The target was methylated-DNA--protein-cysteine methyltransferase from Desulfurococcaceae.

Target sequence: MLVLEPNKGFLRKADKKELYEAIYILTMLIPIGKVTTYKSIAKVLGVHPRLVGIALKKNKKPIIIPCHRVISSDGSIRGYSVGGKNVKKKLLEIEGVRIIGEKVDPKYIIDISEQLIS

Starting minibinder sequence: SKEEKRELLQNAIEAFRAYAVSIGASSKAVRYFNEVAKDLENGDKDAALKRAKEFKRITDDRDFARKLVLLAAIGKLLQ

Folding the sequences together gives this model.
Amino acid sequence: MLVLEPNKGFLRKADKKELYEAIYILTMLIPIGKVTTYKSIAKVLGVHPRLVGIALKKNKKPIIIPCHRVISSDGSIRGYSVGGKNVKKKLLEIEGVRIIGEKVDPKYIIDISEQLIS
Amino acid sequence: SKEEKRELLQNAIEAFRAYAVSIGASSKAVRYFNEVAKDLENGDKDAALKRAKEFKRITDDRDFARKLVLLAAIGKLLQ
Repeated sequence: MLVLEPNKGFLRKADKKELYEAIYILTMLIPIGKVTTYKSIAKVLGVHPRLVGIALKKNKKPIIIPCHRVISSDGSIRGYSVGGKNVKKKLLEIEGVRIIGEKVDPKYIIDISEQLIS
Repeated sequence: SKEEKRELLQNAIEAFRAYAVSIGASSKAVRYFNEVAKDLENGDKDAALKRAKEFKRITDDRDFARKLVLLAAIGKLLQ
């Protein structure tokens, strides 16, 4: 990901803090009652999905940055820094997301780029 | 561990407090948040969830109320 250097007018590669902040901003765009995938976020930012997972695991503002709304591309729920995947599953159910067995119903999965095109 | 769970819950409460300040939440929303937080800190997790759901029924601030219910739910689920 590239950022504009504010006082010099040139582009450079984002540092890790800037990449995490961008991931959190995109995560904040996921509406209640929907989920997106690590891959979807990673595609928008031009980063590897593993970086998205690492950043969301380090999220210090659960609920406010709704990392519980980010799941694997196959619909599975991996983990959650606030009490593990059972907590994440229950939060999604409270938000009205349908979970069939261990996987989120695909109709609740969005491509995060759709939130950027409004 | 129980100590780790308490820290996670307290961190979530403090992040929520900062959020409420940042958006200029109404006095009523702040009072309900403070009561839910106190219930959670005292271990009264059923009371916390009940209070959060009560606020959700009476408020026009649906986004804040939904977030408050999630906070209370985390507190109950972290037992």

All structures and binding effects here were computed, and confirming them would take experiments.

## Mutant 1: p.Ala15Ser

Each mutant was compared with the parent sequence, meaning the best design so far. Here serine replaced Ala15, which sat in binder helix 1 against target Lys61. As modeled, p.Ala15Ser appeared to impair binding severely. No reliable bound arrangement emerged, perhaps because the site needed a small, nonpolar, helix-friendly residue.

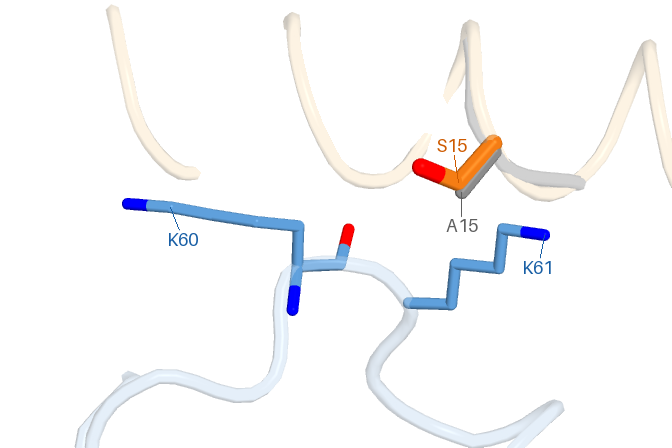
p.Ala15Ser overlaid on the parent pose near target Lys60 and Lys61, with the old side chain gray, the new one orange and target residues blue. Dashes in these pictures mark polar contacts in a single prediction; the description keeps to bonds found in a majority of the models.

## Mutant 2: p.Thr59Asn

Binder Thr59 lay in a loop and made no consistent target contact. With p.Thr59Asn on the binder, predicted binding was far down on the parent sequence. The binder's placement became uncertain, which the contacts did not explain.

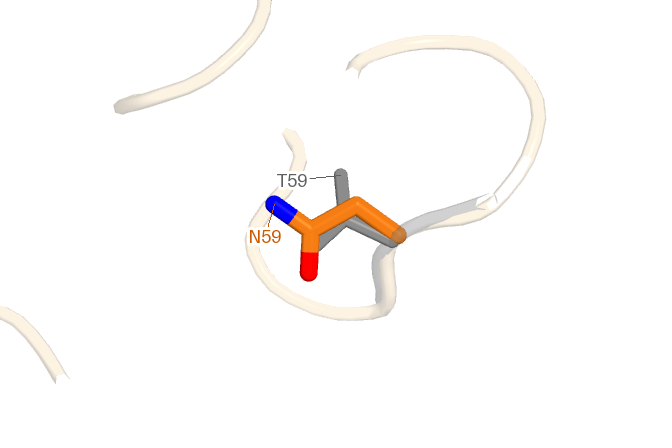
p.Thr59Asn overlaid on the parent pose, with no target residue close enough to draw.

## Mutant 3: p.Ala12Trp

Tryptophan replaced Ala12 of binder helix 1, which only grazed target Pro62. For predicted binding, the edit was highly detrimental. The complex could not be modeled convincingly, suggesting that side-chain size mattered here more than the light contact implied.

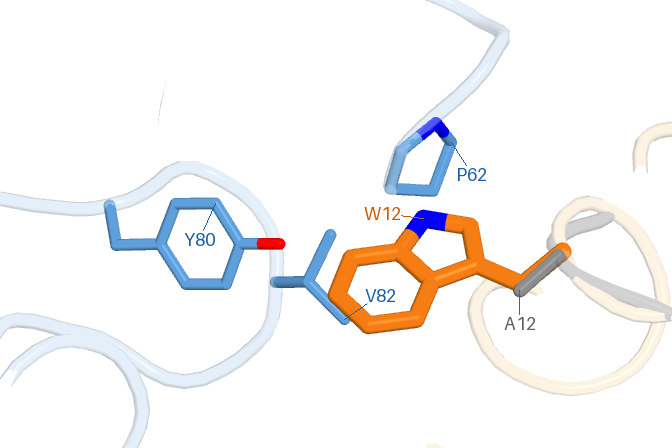
p.Ala12Trp superimposed on the parent pose, with target Pro62, Tyr80 and Val82.

## Mutant 4: p.Leu78Arg

Leu78, in binder helix 4, rested on target Val82. Changing it to arginine was computed to be very unfavorable for binding. No dependable pose remained; a charged guanidinium group was probably a poor partner for valine's methyl groups.

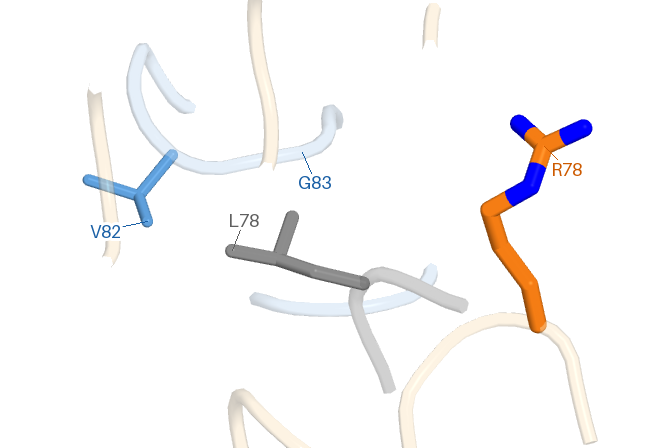
p.Leu78Arg laid onto the parent pose beside target Val82 and Gly83.

## Mutant 5: p.Ser1Asp

Ser1, at the binder's N-terminus, had no lasting contact with the target. Predicted affinity with p.Ser1Asp was essentially unaltered. Aspartate found no partner either, so its charge presumably mattered little. The edit was not kept.

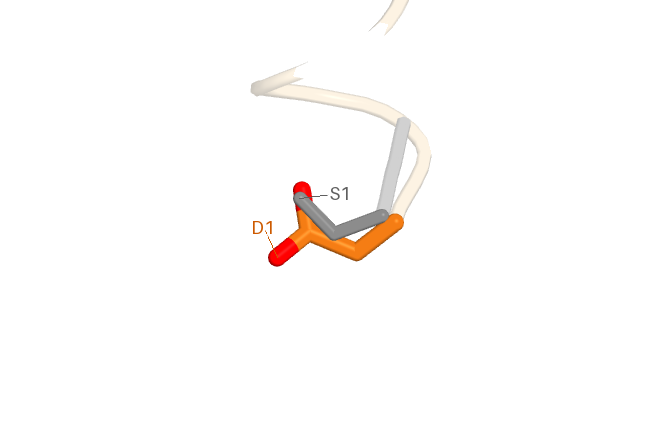
p.Ser1Asp, with no target residue within drawing range.

## Mutant 6: p.Leu71Met

Leu71 of binder helix 4 leaned on target Ile63. The predicted interface for p.Leu71Met was far worse than that of the parent sequence, with no trustworthy docking. Methionine is also hydrophobic, so leucine's branched, less flexible shape may have been what counted. The starting design remained the parent sequence.

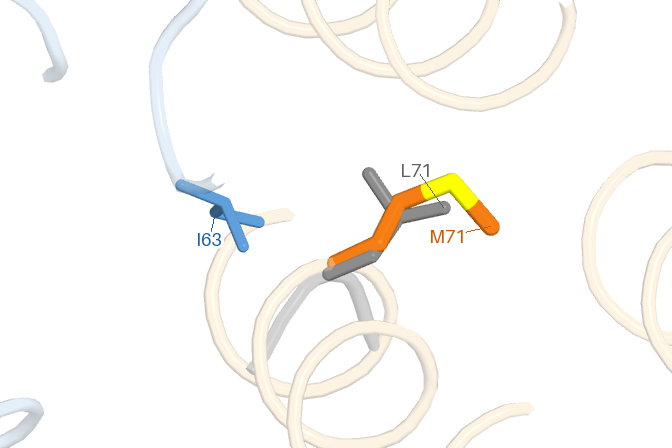
p.Leu71Met overlaid on the parent pose next to target Ile63.

## Mutant 7: p.Leu8Gly

Leu8, in binder helix 1, brushed target Ser81, Val82 and Gly83. The edit modeled here was p.Leu8Gly, and it appeared to enhance binding. Glycine kept only a faint contact with target Val82. Although glycine usually costs helix stability, removing the side chain may have given this target loop room to settle. This mutant became the parent sequence.

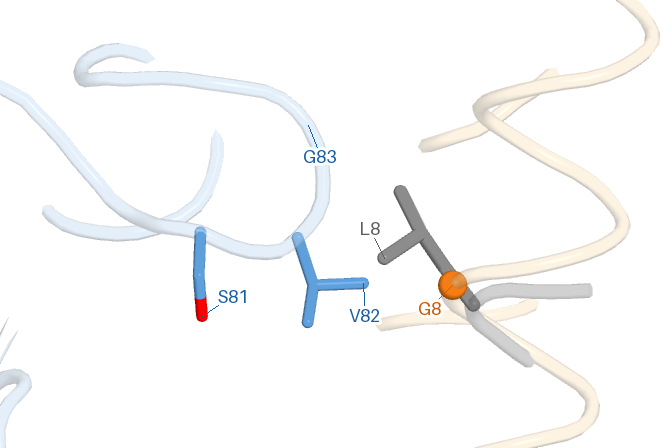
p.Leu8Gly with target Ser81, Val82 and Gly83.

## Mutant 8: p.Arg66Tyr

Arg66 of binder helix 4 lay against target Ile32. With tyrosine there, computed binding was down relative to the parent sequence. Tyr66 still met Ile32, reached target Glu95 and hydrogen-bonded to the backbone of target Ile94. Losing a positive charge near that glutamate possibly outweighed the added contacts.

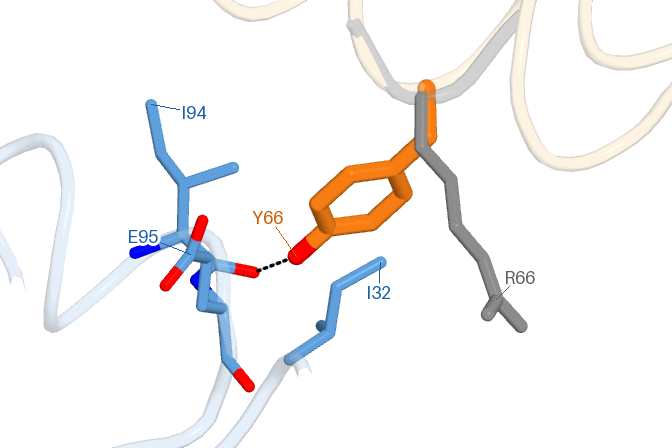
p.Arg66Tyr with target Ile32, Ile94 and Glu95.

## Mutant 9: p.Leu70Tyr

Leu70, in binder helix 4, nestled among target Ile63, Ile94 and Glu95. For binding to the target, p.Leu70Tyr was predicted to be severely detrimental. No convincing complex resulted. A long, rigid ring with a polar tip probably could not fit the largely aliphatic space that leucine had filled.

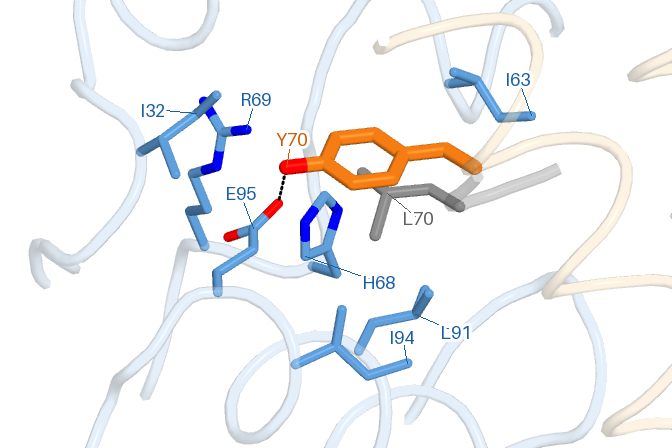
p.Leu70Tyr amid target residues including Ile63, Leu91, Ile94 and Glu95.

## Mutant 10: p.Lys67Trp

Tryptophan replaced Lys67 of binder helix 4, which lay along target Ile63 and Ile64. The edit was strongly unfavorable for predicted binding and left the pose unresolved. Lysine can lay its methylenes on a hydrophobic surface while keeping its charge in water, an arrangement that a stiff indole likely could not mimic.

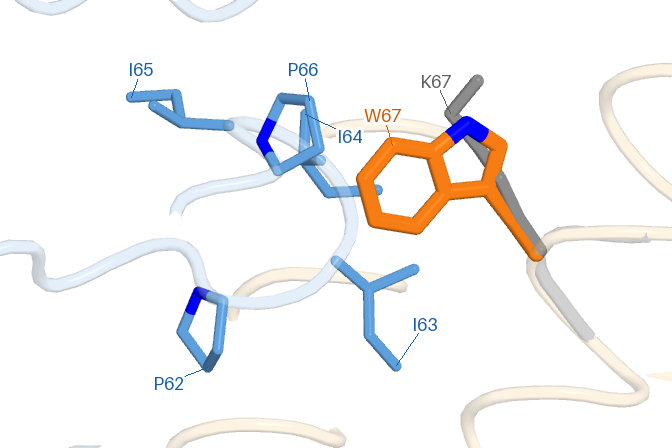
p.Lys67Trp superimposed on the parent pose, with target Pro62 through Pro66.

## Mutant 11: p.Ala12Tyr

Binder Ala12, still just skimming target Pro62, was changed to tyrosine. Expected affinity was badly compromised, and the binder could not be placed reliably. Together with the tryptophan result, this suggested that aromatic rings fitted poorly on this part of helix 1.

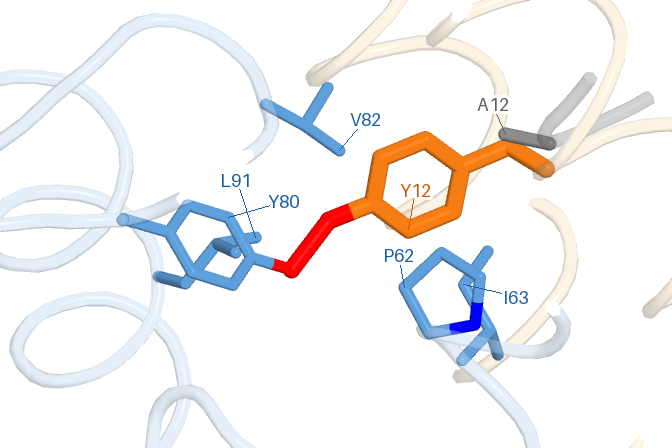
p.Ala12Tyr with target Pro62, Ile63, Tyr80, Val82 and Leu91.

## Mutant 12: p.Ala73Leu

Ala73, in binder helix 4, made glancing contact with target Leu91 and Ile94. The modeled interface for p.Ala73Leu was much poorer than that of the parent sequence. No clear binding mode survived, so the gap beside those hydrophobic residues was perhaps too narrow for leucine.

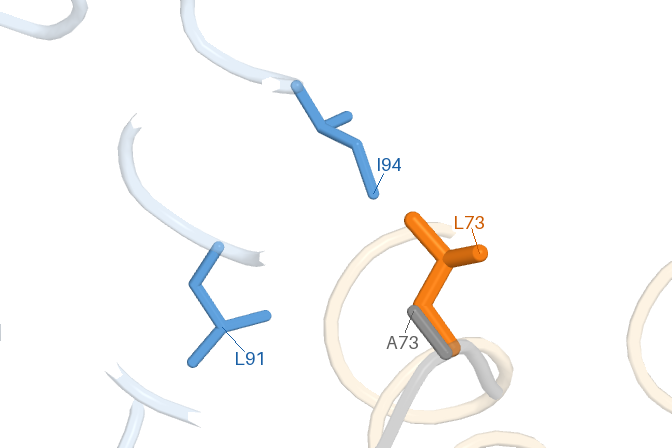
p.Ala73Leu beside target Leu91 and Ile94.

## Mutant 13: p.Ala15Tyr

Binder Ala15 held its methyl group against target Lys61. When tyrosine was modeled in its place, it appeared to impair binding greatly. As with serine, the pose was unreliable, consistent with a snug site that accepted neither added polarity nor bulk.

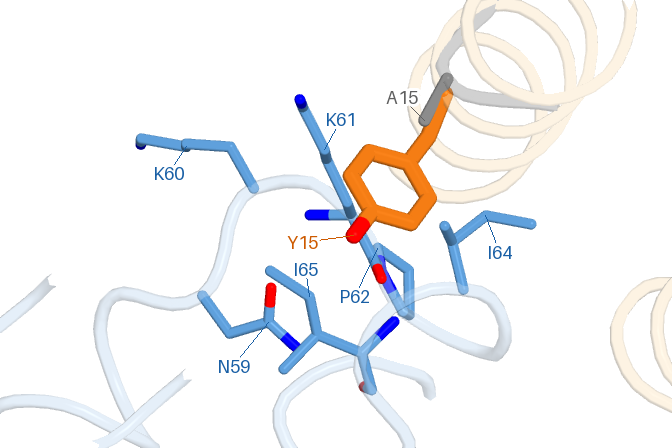
p.Ala15Tyr laid onto the parent pose, with target residues including Lys60, Lys61, Pro62 and Ile64.

## Mutant 14: p.Ala12Gly

This edit removed the methyl group with which binder Ala12 grazed target Pro62. With p.Ala12Gly, predicted binding fell far below that of the parent sequence, and no credible complex formed. Since shrinking failed as enlarging had, crowding could not be the whole story. Alanine probably offered both a close fit and support for the helix.

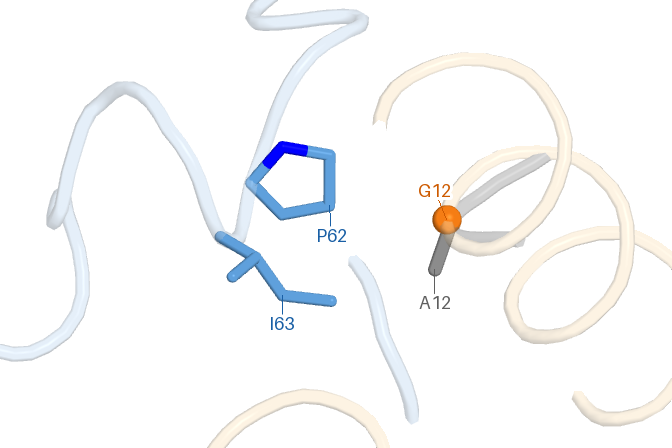
p.Ala12Gly with target Pro62 and Ile63.

## Mutant 15: p.Phe16Leu

Phe16 of binder helix 1 lightly touched target Ile64. For computed binding, p.Phe16Leu was about neutral. Leucine made a similarly faint contact, while binder Asn11 came to rest on target Pro62. Either hydrophobic side chain seemed adequate, and the parent sequence retained Phe16.

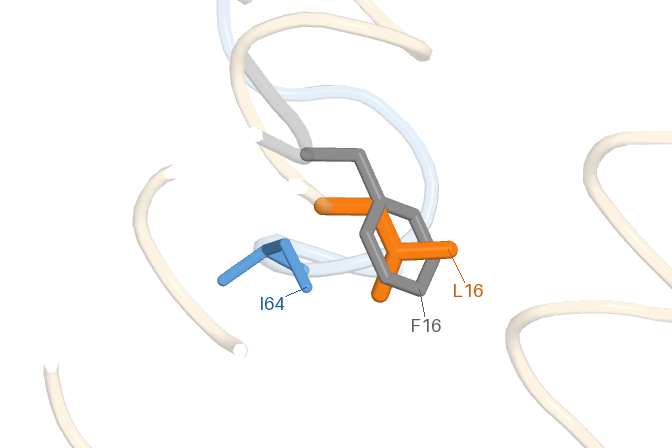
p.Phe16Leu next to target Ile64.

## Mutant 16: p.Leu78His

Histidine replaced binder Leu78, the helix 4 residue resting on target Val82. The edit was predicted to be highly unfavorable for binding, with no well-defined pose. Taken with the arginine result, this pointed to a need for nonpolar packing against the valine.

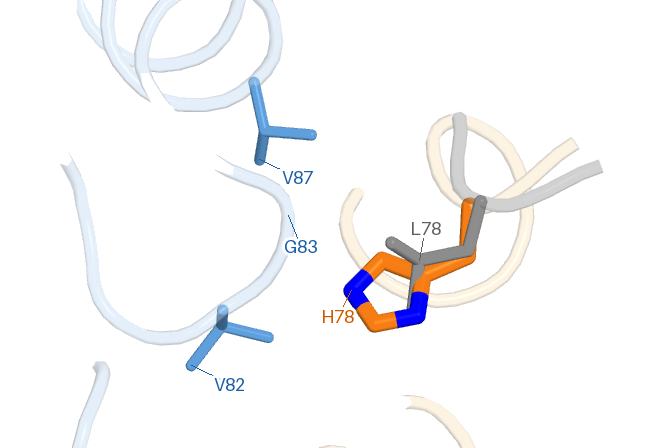
p.Leu78His with target Val82, Gly83 and Val87.

## Mutant 17: p.Lys45Pro

Lys45, in binder helix 3, had no persistent target contact. Predicted affinity with p.Lys45Pro was improved. Proline did not engage the target either, so the contacts gave no explanation, though stiffening of the binder's backbone was one possibility. The edit joined p.Leu8Gly in the parent sequence.

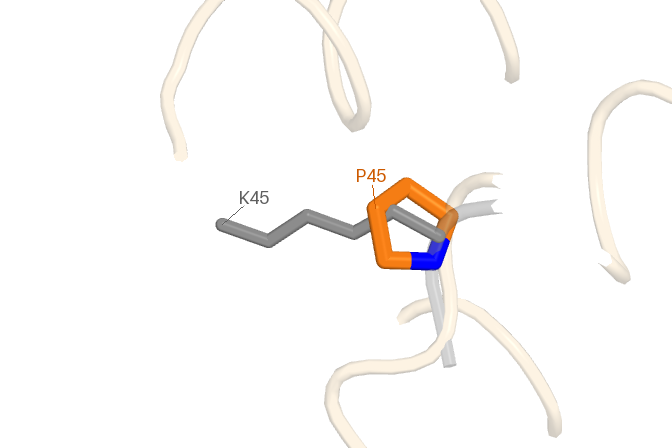
p.Lys45Pro, with no target residue near enough to show.

## Mutant 18: p.Ile74Leu

In the parent sequence, Ile74 of binder helix 4 pressed against target Ile63 and Leu91. The predicted interface for p.Ile74Leu was far better. Leu74 kept Ile63 and met target Val82 instead of Leu91. In binder helix 1, Ala12 now sat firmly on target Pro62, and Ala15 and Phe16 on target Ile64. Meanwhile, binder Lys67 let go of target Ile63 and Ile64, and binder Leu70 of target Ile94.

Moving the side-chain branch one carbon outward may have let the binder reseat with helix 1 closer to the target. The edit was carried forward.

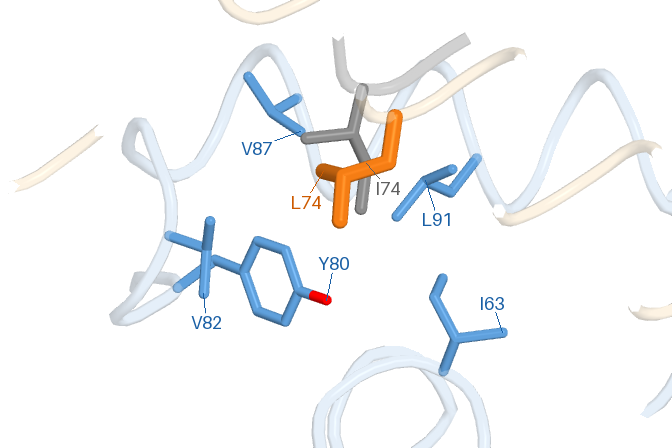
p.Ile74Leu with target Ile63, Tyr80, Val82, Val87 and Leu91.

## Mutant 19: p.Leu77Lys

Leu77, in binder helix 4, contacted target Val87, Lys90 and Leu91. In the model, p.Leu77Lys appeared to impair binding sharply. Lysine held on to Val87 alone, although binder Leu70 regained target Ile94. The likely costs were lost hydrophobic packing and a positive charge placed near target Lys90.

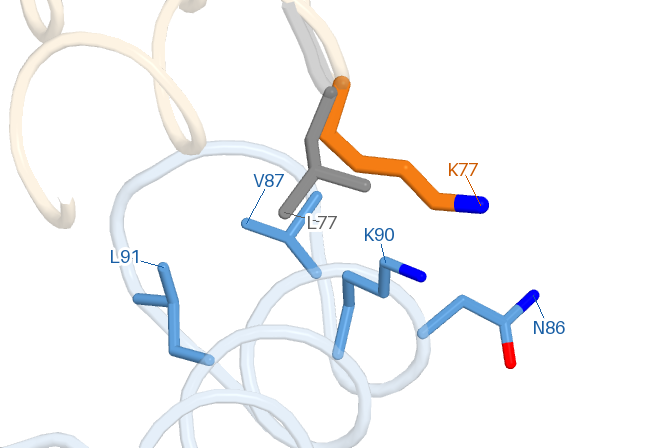
p.Leu77Lys with target Asn86, Val87, Lys90 and Leu91.

## What the predictions favored

The best design carried p.Leu8Gly, p.Lys45Pro and p.Ile74Leu. It ranked far above the start in predicted binding, and its interface was modeled with confidence.

Final sequence: SKEEKREGLQNAIEAFRAYAVSIGASSKAVRYFNEVAKDLENGDPDAALKRAKEFKRITDDRDFARKLVLLAALGKLLQ

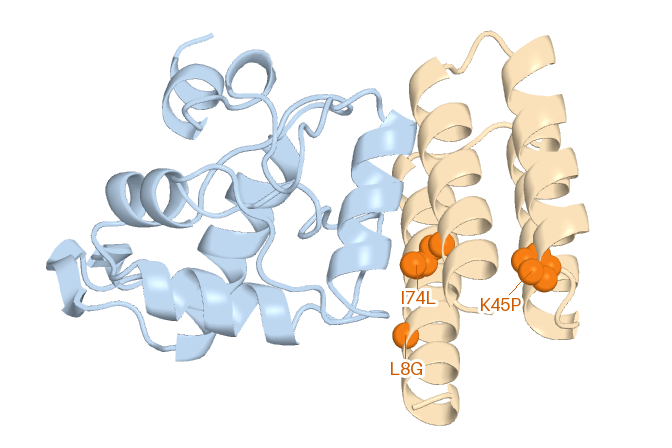
The whole final complex, with the target pale blue, the binder pale orange and the side chains that differ from the start as orange spheres.

The predictions favored a row of leucines on binder helix 4: Leu70 on target Ile63 and Glu95, Leu74 on Ile63 and Val82, Leu77 on Val87, Lys90 and Leu91, and Leu78 on Val82. Shape mattered as well as hydrophobicity, since leucine beat isoleucine at binder position 74 and methionine at 71. Against target Ile32, binder Arg66 was preferred to tyrosine.

On binder helix 1, the models favored small residues facing the target's loops: Ala12 on target Pro62, Ala15 on target Lys61 and Ile64, and glycine over leucine at position 8. Binder Phe16 and Tyr19 covered target Ile64, with leucine tolerated at 16 when tried, and binder Lys5 met target Gly83.

The binder changes to avoid, by these predictions, were polar or charged residues at 77 and 78, extra bulk at 67, 70 and 73, and departures from alanine at 12 and 15. Positions away from the interface counted too, with proline favored over lysine at 45 and threonine over asparagine at 59.